The starting design was an 89-residue helical minibinder that laid its first two helices against glutaredoxin 2 from Kangiellaceae. All structures and binding effects described here were predicted by computation, and none was measured.

Target sequence: MNDKEQKIFFYTTFGCHLCEKVEAMLIEVSHQFKDKFHYQIIAFDIIDDDKIFEQYRYSIPVLKKEKNDDELGWPFNYQQLCDWLGLN

Starting binder sequence: SIKMEGKELLDKLYKKYGLNEEESFDLILAFAEMFYAARKAGMSDDEIREAVNEYKEAVAGMPNATVEELVYVLKRIFTAFIEAKLASQ

Predicted complex (target, then binder):
């Protein structure tokens, strides 16, 4: 059964233009791979949690797969994002 | 919300000072650190807004500031508010 969405954590904060670029890339991926895109994106503002702030404050934007803790950090291009998501 | 007000201010500063990607990141990192520290000190959103408004007034008088100066002024103002908050407890 592959109908369960996989969670992807997105570490971000207000006013981060690089983070906005990642959001736009994720939207584009979800449209291009509509039938294969089975991810739920869960955004965390790093200023809202002590552990998240300490871990990510210098590295945002970061995407992380809940399943295995695999991370993709900026910089990356659209194709690298697709590859990381297993979408081709 | 205070995060939306912070975003709006940051967007204006990026444009006003023509900040490149690295400079913009330095400024948002400083904002994130100051908002985080202010909340940890127990400042309300209204108290954070007061600090933001004082920052807006200060930078309005600095038409040629570098990102380093924008960060310095932000930290000075927020630190003063944070110290006052901690002293009142």
């Amino acid at each position: 059964m592959n109908d369960k969405e996989q969670k992807i954590f997105f570490y971000t904060t207000f006013g981060c233009h690089l983070c906005e670029k990642v959001e736009a890339m994720l939207i584009e991926v979800s449209h291009q791979f509509k039938d294969k895109f089975h991810y739920q994106i869960i955004a965390f503002d790093i200023i809202d949690d002590d552990k998240i702030f300490e871990q990510y404050r210098y590295s945002i934007p970061v995407l992380k797969k809940e399943k295995n803790d695999d991370e993709l950090g900026w910089p990356f291009n659209y194709q690298q994002l697709c590859d990381w998501l297993g979408l081709n | 919300s205070i995060k939306m007000e912070g975003k709006e201010l940051l967007d204006k500063l990026y444009k006003k000072y023509g900040l490149n990607e690295e400079e913009s990141f330095d400024l948002i990192l400083a904002f994130a650190e100051m908002f985080y520290a202010a909340r940890k000190a127990g400042m309300s959103d209204d108290e954070i807004r007061e600090a933001v408004n004082e920052y807006k007034e200060a930078v309005a008088g600095m038409p040629n500031a570098t990102v380093e100066e924008l960060v310095y002024v932000l930290k000075r103002i927020f630190t003063a508010f944070i110290e006052a908050k901690l002293a009142s407890q």

At the centre of the interface, binder residues Lys3, Leu10, Ile28, Phe31 and Phe35 gathered around Phe14, in a loop of the target. On one side lay an acidic patch, where binder Lys3 paired with target Asp45 and Asp48, Arg39 with Asp48, and Lys40 with Asp50. Binder Tyr36 rested there against target Ile47 and Phe53. On the other side, binder Lys7, Asp11, Tyr14 and Glu21 faced the target helix bearing His17, Leu18, Glu20 and Lys21.

The first design combined D11H in helix 1 with S24K in helix 2, and its predicted affinity was higher than that of the start. Binder Asp11 had hydrogen-bonded to target His17, but sat near the like charge of Glu20. Histidine instead formed a hydrogen bond with that glutamate. Binder Ser24 had lacked a steady partner, whereas lysine reached target His17. Nearby, binder Lys7 lost its salt bridge to target Glu20, and binder Phe25 shifted from target Ile60 to Tyr58. Relief of repulsion and added packing were both plausible causes, and both mutations were carried forward.

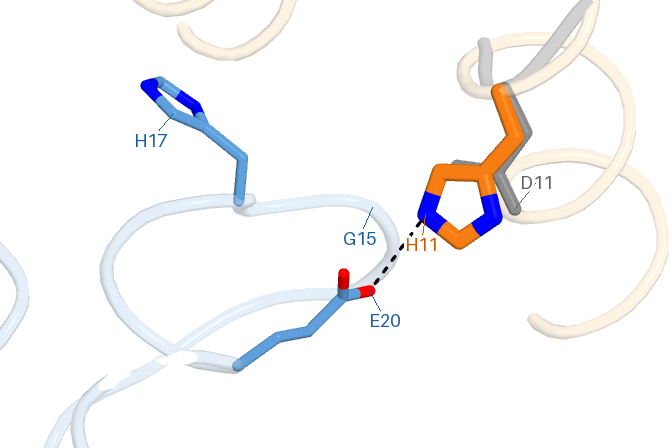
D11H beside target Gly15, His17 and Glu20, with the old side chain in gray, the new one in orange and target residues in blue. Each close-up shows one of several predicted models, with close polar atoms joined by dashes; a bond that most other predictions lack is treated as absent in the text.

With K24Q, predicted affinity was much lower than for the best design so far. Binder Lys24 had lain against target His17, which glutamine only grazed. The longer lysine probably supplied packing that glutamine could not, and the return of the salt bridge from binder Lys7 to target Glu20 did not compensate. Lysine was retained.

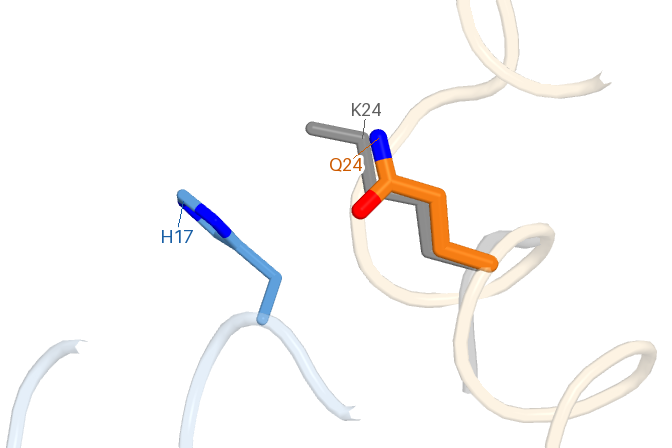
K24Q beside target His17.

Pairing K24R with Y36R lowered predicted affinity. Arginine at binder position 24 preserved the contact with target His17. Binder Tyr36 had pressed against target Ile47, Asp50 and Phe53 while hydrogen-bonding to Asp50. Its replacement still touched Phe53 and made salt bridges to target Asp50 and Glu54, but left Ile47. Surface ion pairs compete with water and may have been a poor exchange for the ring's packing, although the effects of the two mutations could not be separated. Neither was kept.

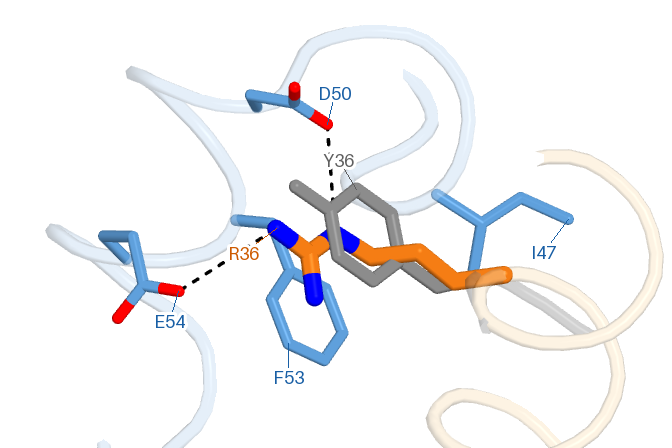
Y36R with target Ile47, Asp50, Phe53 and Glu54.

The design carrying K7A, in helix 1, had higher predicted affinity. Binder Lys7, no longer paired with target Glu20, had been leaning on Gly15, while alanine met target Phe14 instead. A compact, helix-favoring residue probably suited the edge of this aromatic ring better than a flexible chain with no charged partner across the interface. This became the best design so far, with D11H, S24K and K7A.

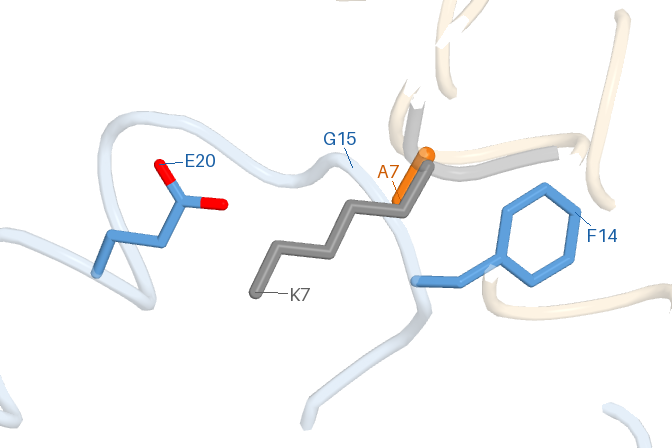
K7A with target Phe14, Gly15 and Glu20.

L29Q and K40Y, both in helix 2, together gave much lower predicted affinity. Binder Leu29 had spanned target Arg57 and Tyr58, but glutamine touched only Tyr58. Tyrosine at binder position 40 scarcely reached target Asp50 and could not reproduce the lysine's salt bridge. Either the loss of nonpolar packing or the loss of charge pairing could have been responsible, despite a new salt bridge from binder Glu33 to target Arg57. Both mutations were dropped.

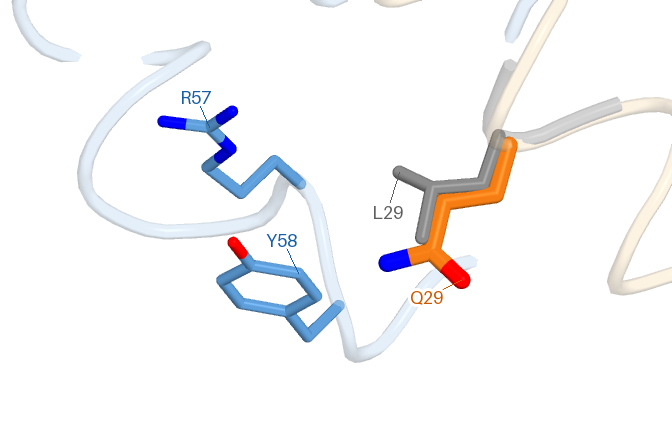
L29Q beside target Arg57 and Tyr58.

F35H left predicted affinity about the same. Binder Phe35, in helix 2, had touched target Phe14 and Ile47, and the smaller, more polar histidine kept only Ile47. Binder Leu10 and Phe31 also lost contact with target Phe14, while binder Met4 gained it. The cluster around that ring seemed able to rearrange at little cost, but the mutation was not adopted.

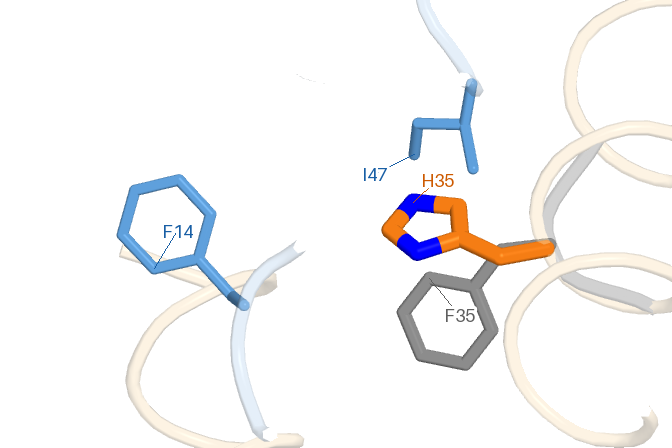
F35H with target Phe14 and Ile47.

When K3S and Y14L were introduced in helix 1, predicted affinity was far lower. Binder Lys3 had used its whole length, laying its chain along target Phe14 and Ile47 and pairing its charge with Asp45 and Asp48. Serine retained only the Phe14 contact. Binder Tyr14 had hydrogen-bonded to the backbone of target Gly15, which a leucine side chain cannot do, and the replacement merely brushed the target. Each mutation removed polar interactions, so neither could be blamed alone, and both were discarded.

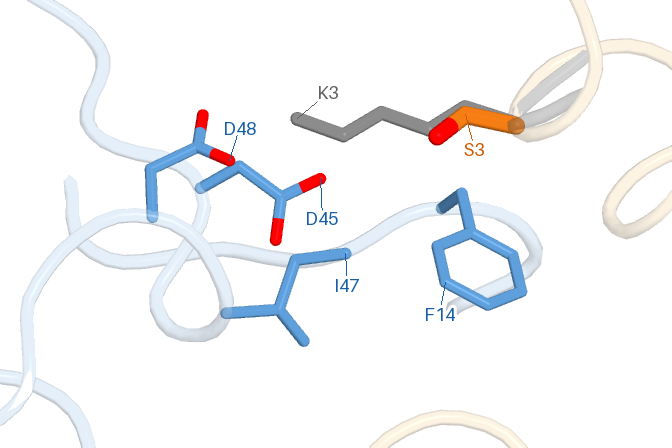
K3S with target Phe14, Asp45, Ile47 and Asp48.

A design with A7K and A58V had much lower predicted affinity. Restoring lysine at binder position 7 exchanged the contact with target Phe14 for one with Gly15, undoing the earlier gain. Binder position 58, in helix 3, had no lasting contact with the target as either alanine or valine. The branched valine may have disturbed the binder's own fold, but the interface contacts could not show this. Both alanines stayed.

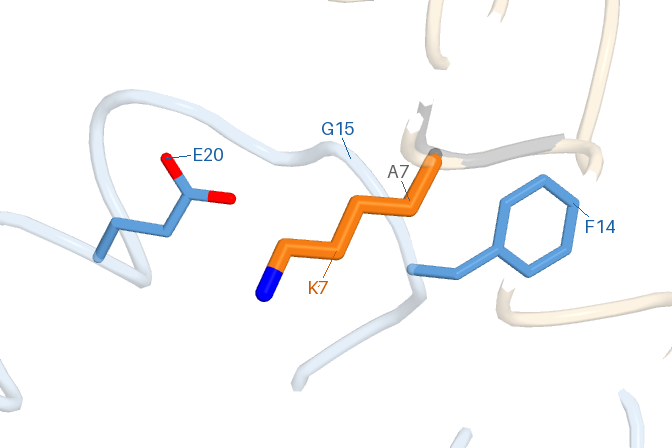
A7K with target Phe14, Gly15 and Glu20.

Y36K on its own made predicted affinity much lower. Like the binder's tyrosine, lysine lay against target Ile47, Asp50 and Phe53, and it replaced the hydrogen bond to Asp50 with a salt bridge. Complementary charge was therefore not enough at this position. A thin, mobile chain probably covered the nonpolar surface less well than a flat ring, and tyrosine was kept.

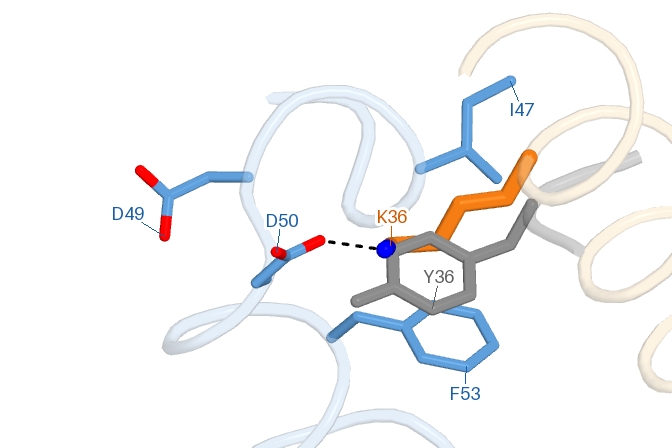
Y36K with target Ile47, Asp49, Asp50 and Phe53.

After F25Y, in helix 2, predicted affinity was essentially unchanged. Binder Phe25 had rested on target Tyr58, whereas tyrosine lay against target Leu18 and Ile60 and hydrogen-bonded to the backbone of Tyr58 and Ile60. The cost of taking a hydroxyl out of water may have offset these gains, as may the loss of packing between binder Leu29 and target Arg57 and between binder Glu33 and target Phe53. The best design so far kept phenylalanine.

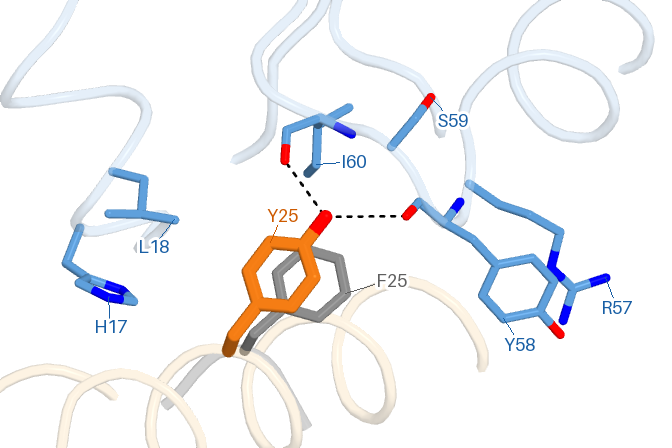
F25Y with target His17, Leu18, Arg57, Tyr58, Ser59 and Ile60.

The charge reversal E21K, in helix 2, gave far lower predicted affinity and was not retained. Both glutamate and lysine only skimmed target His17 and Leu18, so the direct contacts did not explain the result. In the starting design, however, binder Glu21 had paired with the target's Lys21, which suggested that a positive charge here could meet repulsion.

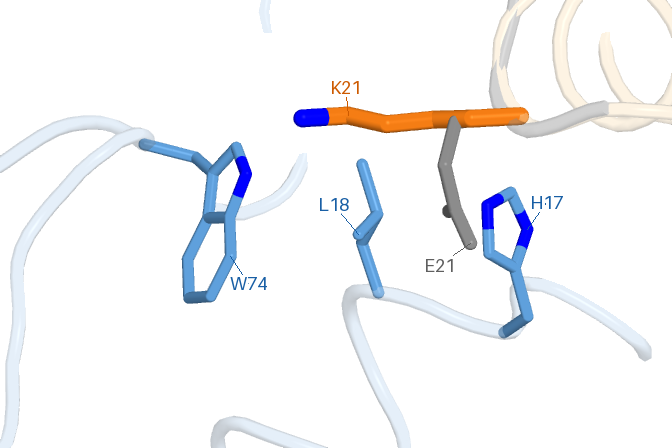
E21K with target His17, Leu18 and Trp74.

For R39K, farther along helix 2, predicted affinity was lower. Both binder side chains formed a salt bridge with target Asp48, so no change of partner accounted for the difference. Arginine's longer reach and broad guanidinium group may have engaged the carboxylate with better geometry. Arginine remained.

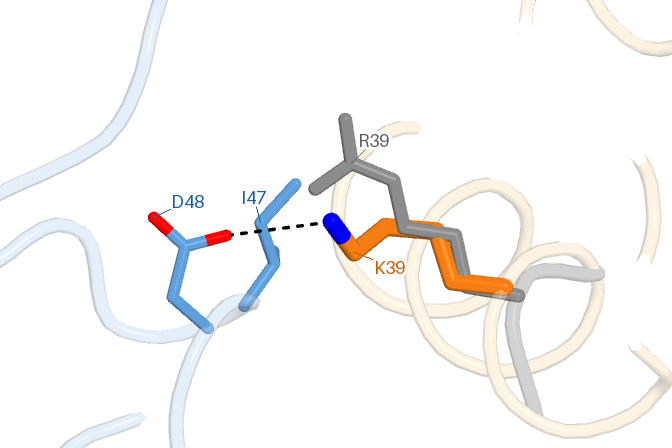
R39K beside target Ile47 and Asp48.

The Y36M design showed much lower predicted affinity. Methionine touched target Ile47, Asp50 and Phe53, as binder Tyr36 had, but made no hydrogen bond to Asp50. Taken with the lysine result, this suggested that the site favored a rigid ring and a polar tip together, a combination that neither flexible chain offered. Tyrosine again stayed.

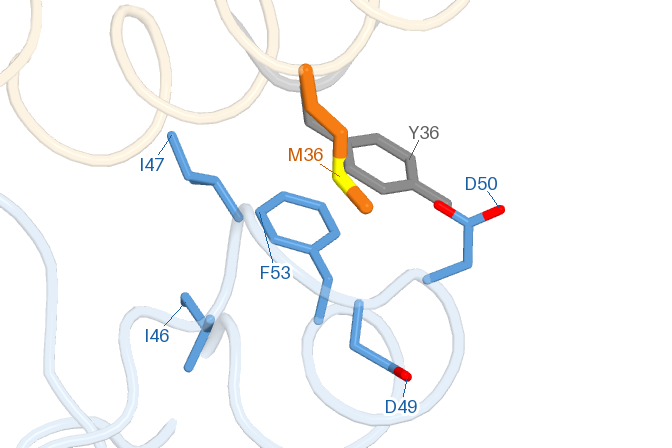
Y36M with target Ile46, Ile47, Asp49, Asp50 and Phe53.

F25I led to far lower predicted affinity. The binder side chain left target Tyr58 for Leu18, and binder Leu29 and Glu33 lost their packing against target Arg57 and Phe53, respectively. Tyrosine had incurred the same losses without a net penalty, but had also reached target Ile60 and bonded to the backbone. The shorter, branched isoleucine apparently offered too little in return and was set aside.

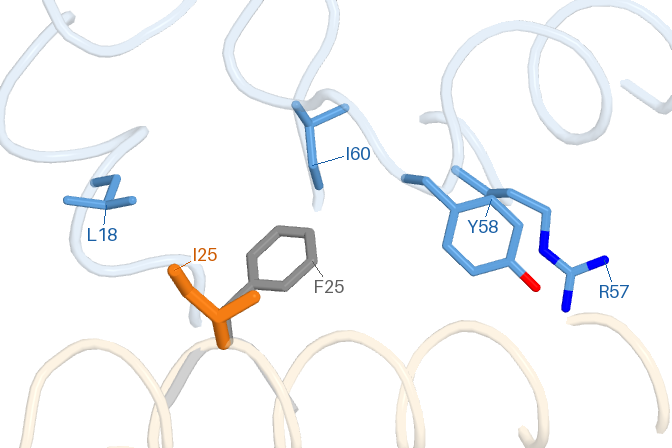
F25I with target Leu18, Arg57, Tyr58 and Ile60.

With A7L and R39H together, predicted affinity was much lower. Leucine at binder position 7 contacted target Gly15 in place of Phe14, just as lysine had. Histidine at binder position 39, shorter than arginine and mostly uncharged, lost the salt bridge to target Asp48 and found no other stable partner. Either change could have contributed, and neither was carried forward.

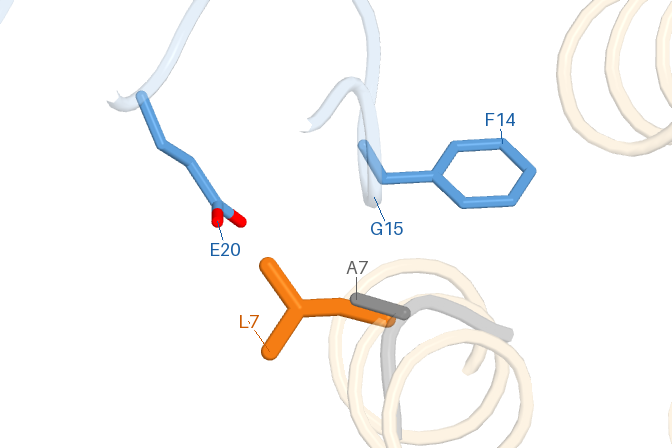
A7L with target Phe14, Gly15 and Glu20.

Combining L29Y with A32R in helix 2 gave far lower predicted affinity. Binder Leu29 had lain against target Arg57 and Tyr58, and binder Ala32 had been just within reach of target Thr13, Ile47 and Phe53. The mutant could not be placed reliably on the target, so its contacts were unknown. Crowding by the larger side chains was only a possible explanation. The pair was dropped.

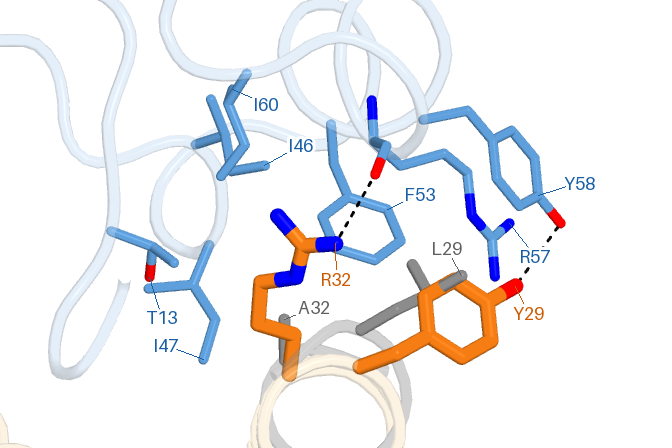
A32R and L29Y with target Thr13, Ile47, Phe53, Arg57, Tyr58 and their neighbours.

I28M, in helix 2, produced higher predicted affinity. In the best design so far, binder Ile28 had touched target Gly15 and Cys16. Methionine kept Cys16 and exchanged Gly15 for target Thr13 and Ile60. Its longer, unbranched chain probably fitted better because it could span the two loop segments bearing these residues. The mutation was retained.

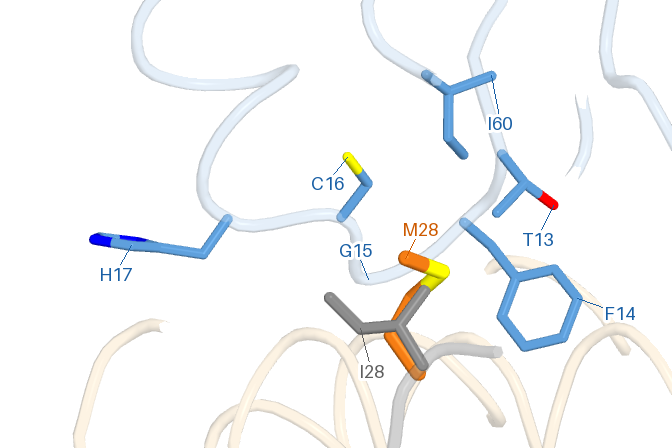
I28M with target Thr13, Phe14, Gly15, Cys16, His17 and Ile60.

The best design overall thus carried K7A, D11H, S24K and I28M. Its predicted affinity was much higher than that of the starting design, and its interface was modelled with confidence.

Final binder sequence: SIKMEGAELLHKLYKKYGLNEEEKFDLMLAFAEMFYAARKAGMSDDEIREAVNEYKEAVAGMPNATVEELVYVLKRIFTAFIEAKLASQ

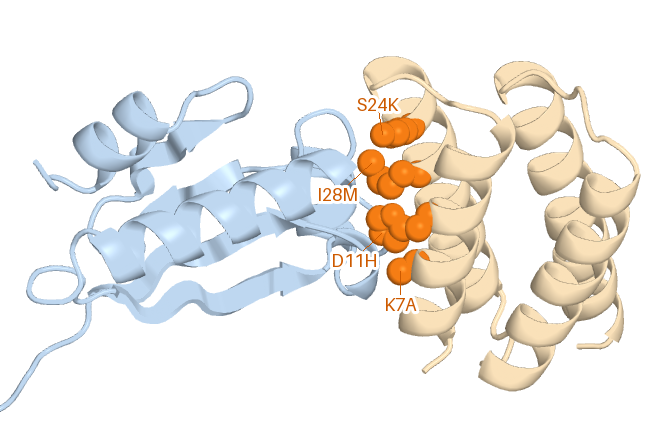
The whole final complex, with the target in pale blue, the binder in pale orange and side chains that differ from the start as orange spheres.

For this target, the predictions favored a nonpolar centre fitted closely to the loops. Binder Ala7, Leu10, Phe31 and Phe35 surrounded target Phe14, with a small side chain preferred at position 7 and histidine tolerated at 35. A flexible methionine at binder position 28 joined target Thr13 and Cys16 to Ile60, while an aromatic ring at binder position 25 and leucine at 29 covered the loop around target Tyr58. Toward the target helix bearing His17 and Glu20, the favored binder had His11, Glu21 and a long Lys24, with its Tyr14 bonded to the backbone of target Gly15. At the acidic patch it kept positive charges at positions 3, 39 and 40, with arginine preferred to lysine at 39, but tyrosine at 36.

The predictions argued most directly against flexible chains at binder position 36, isoleucine at 25, glutamine at 24 and lysine at 21. On the less certain evidence of paired mutations, they also disfavored adding bulk at binder positions 29 and 32, placing an acid near target Glu20, and removing the charges that faced the target's aspartates.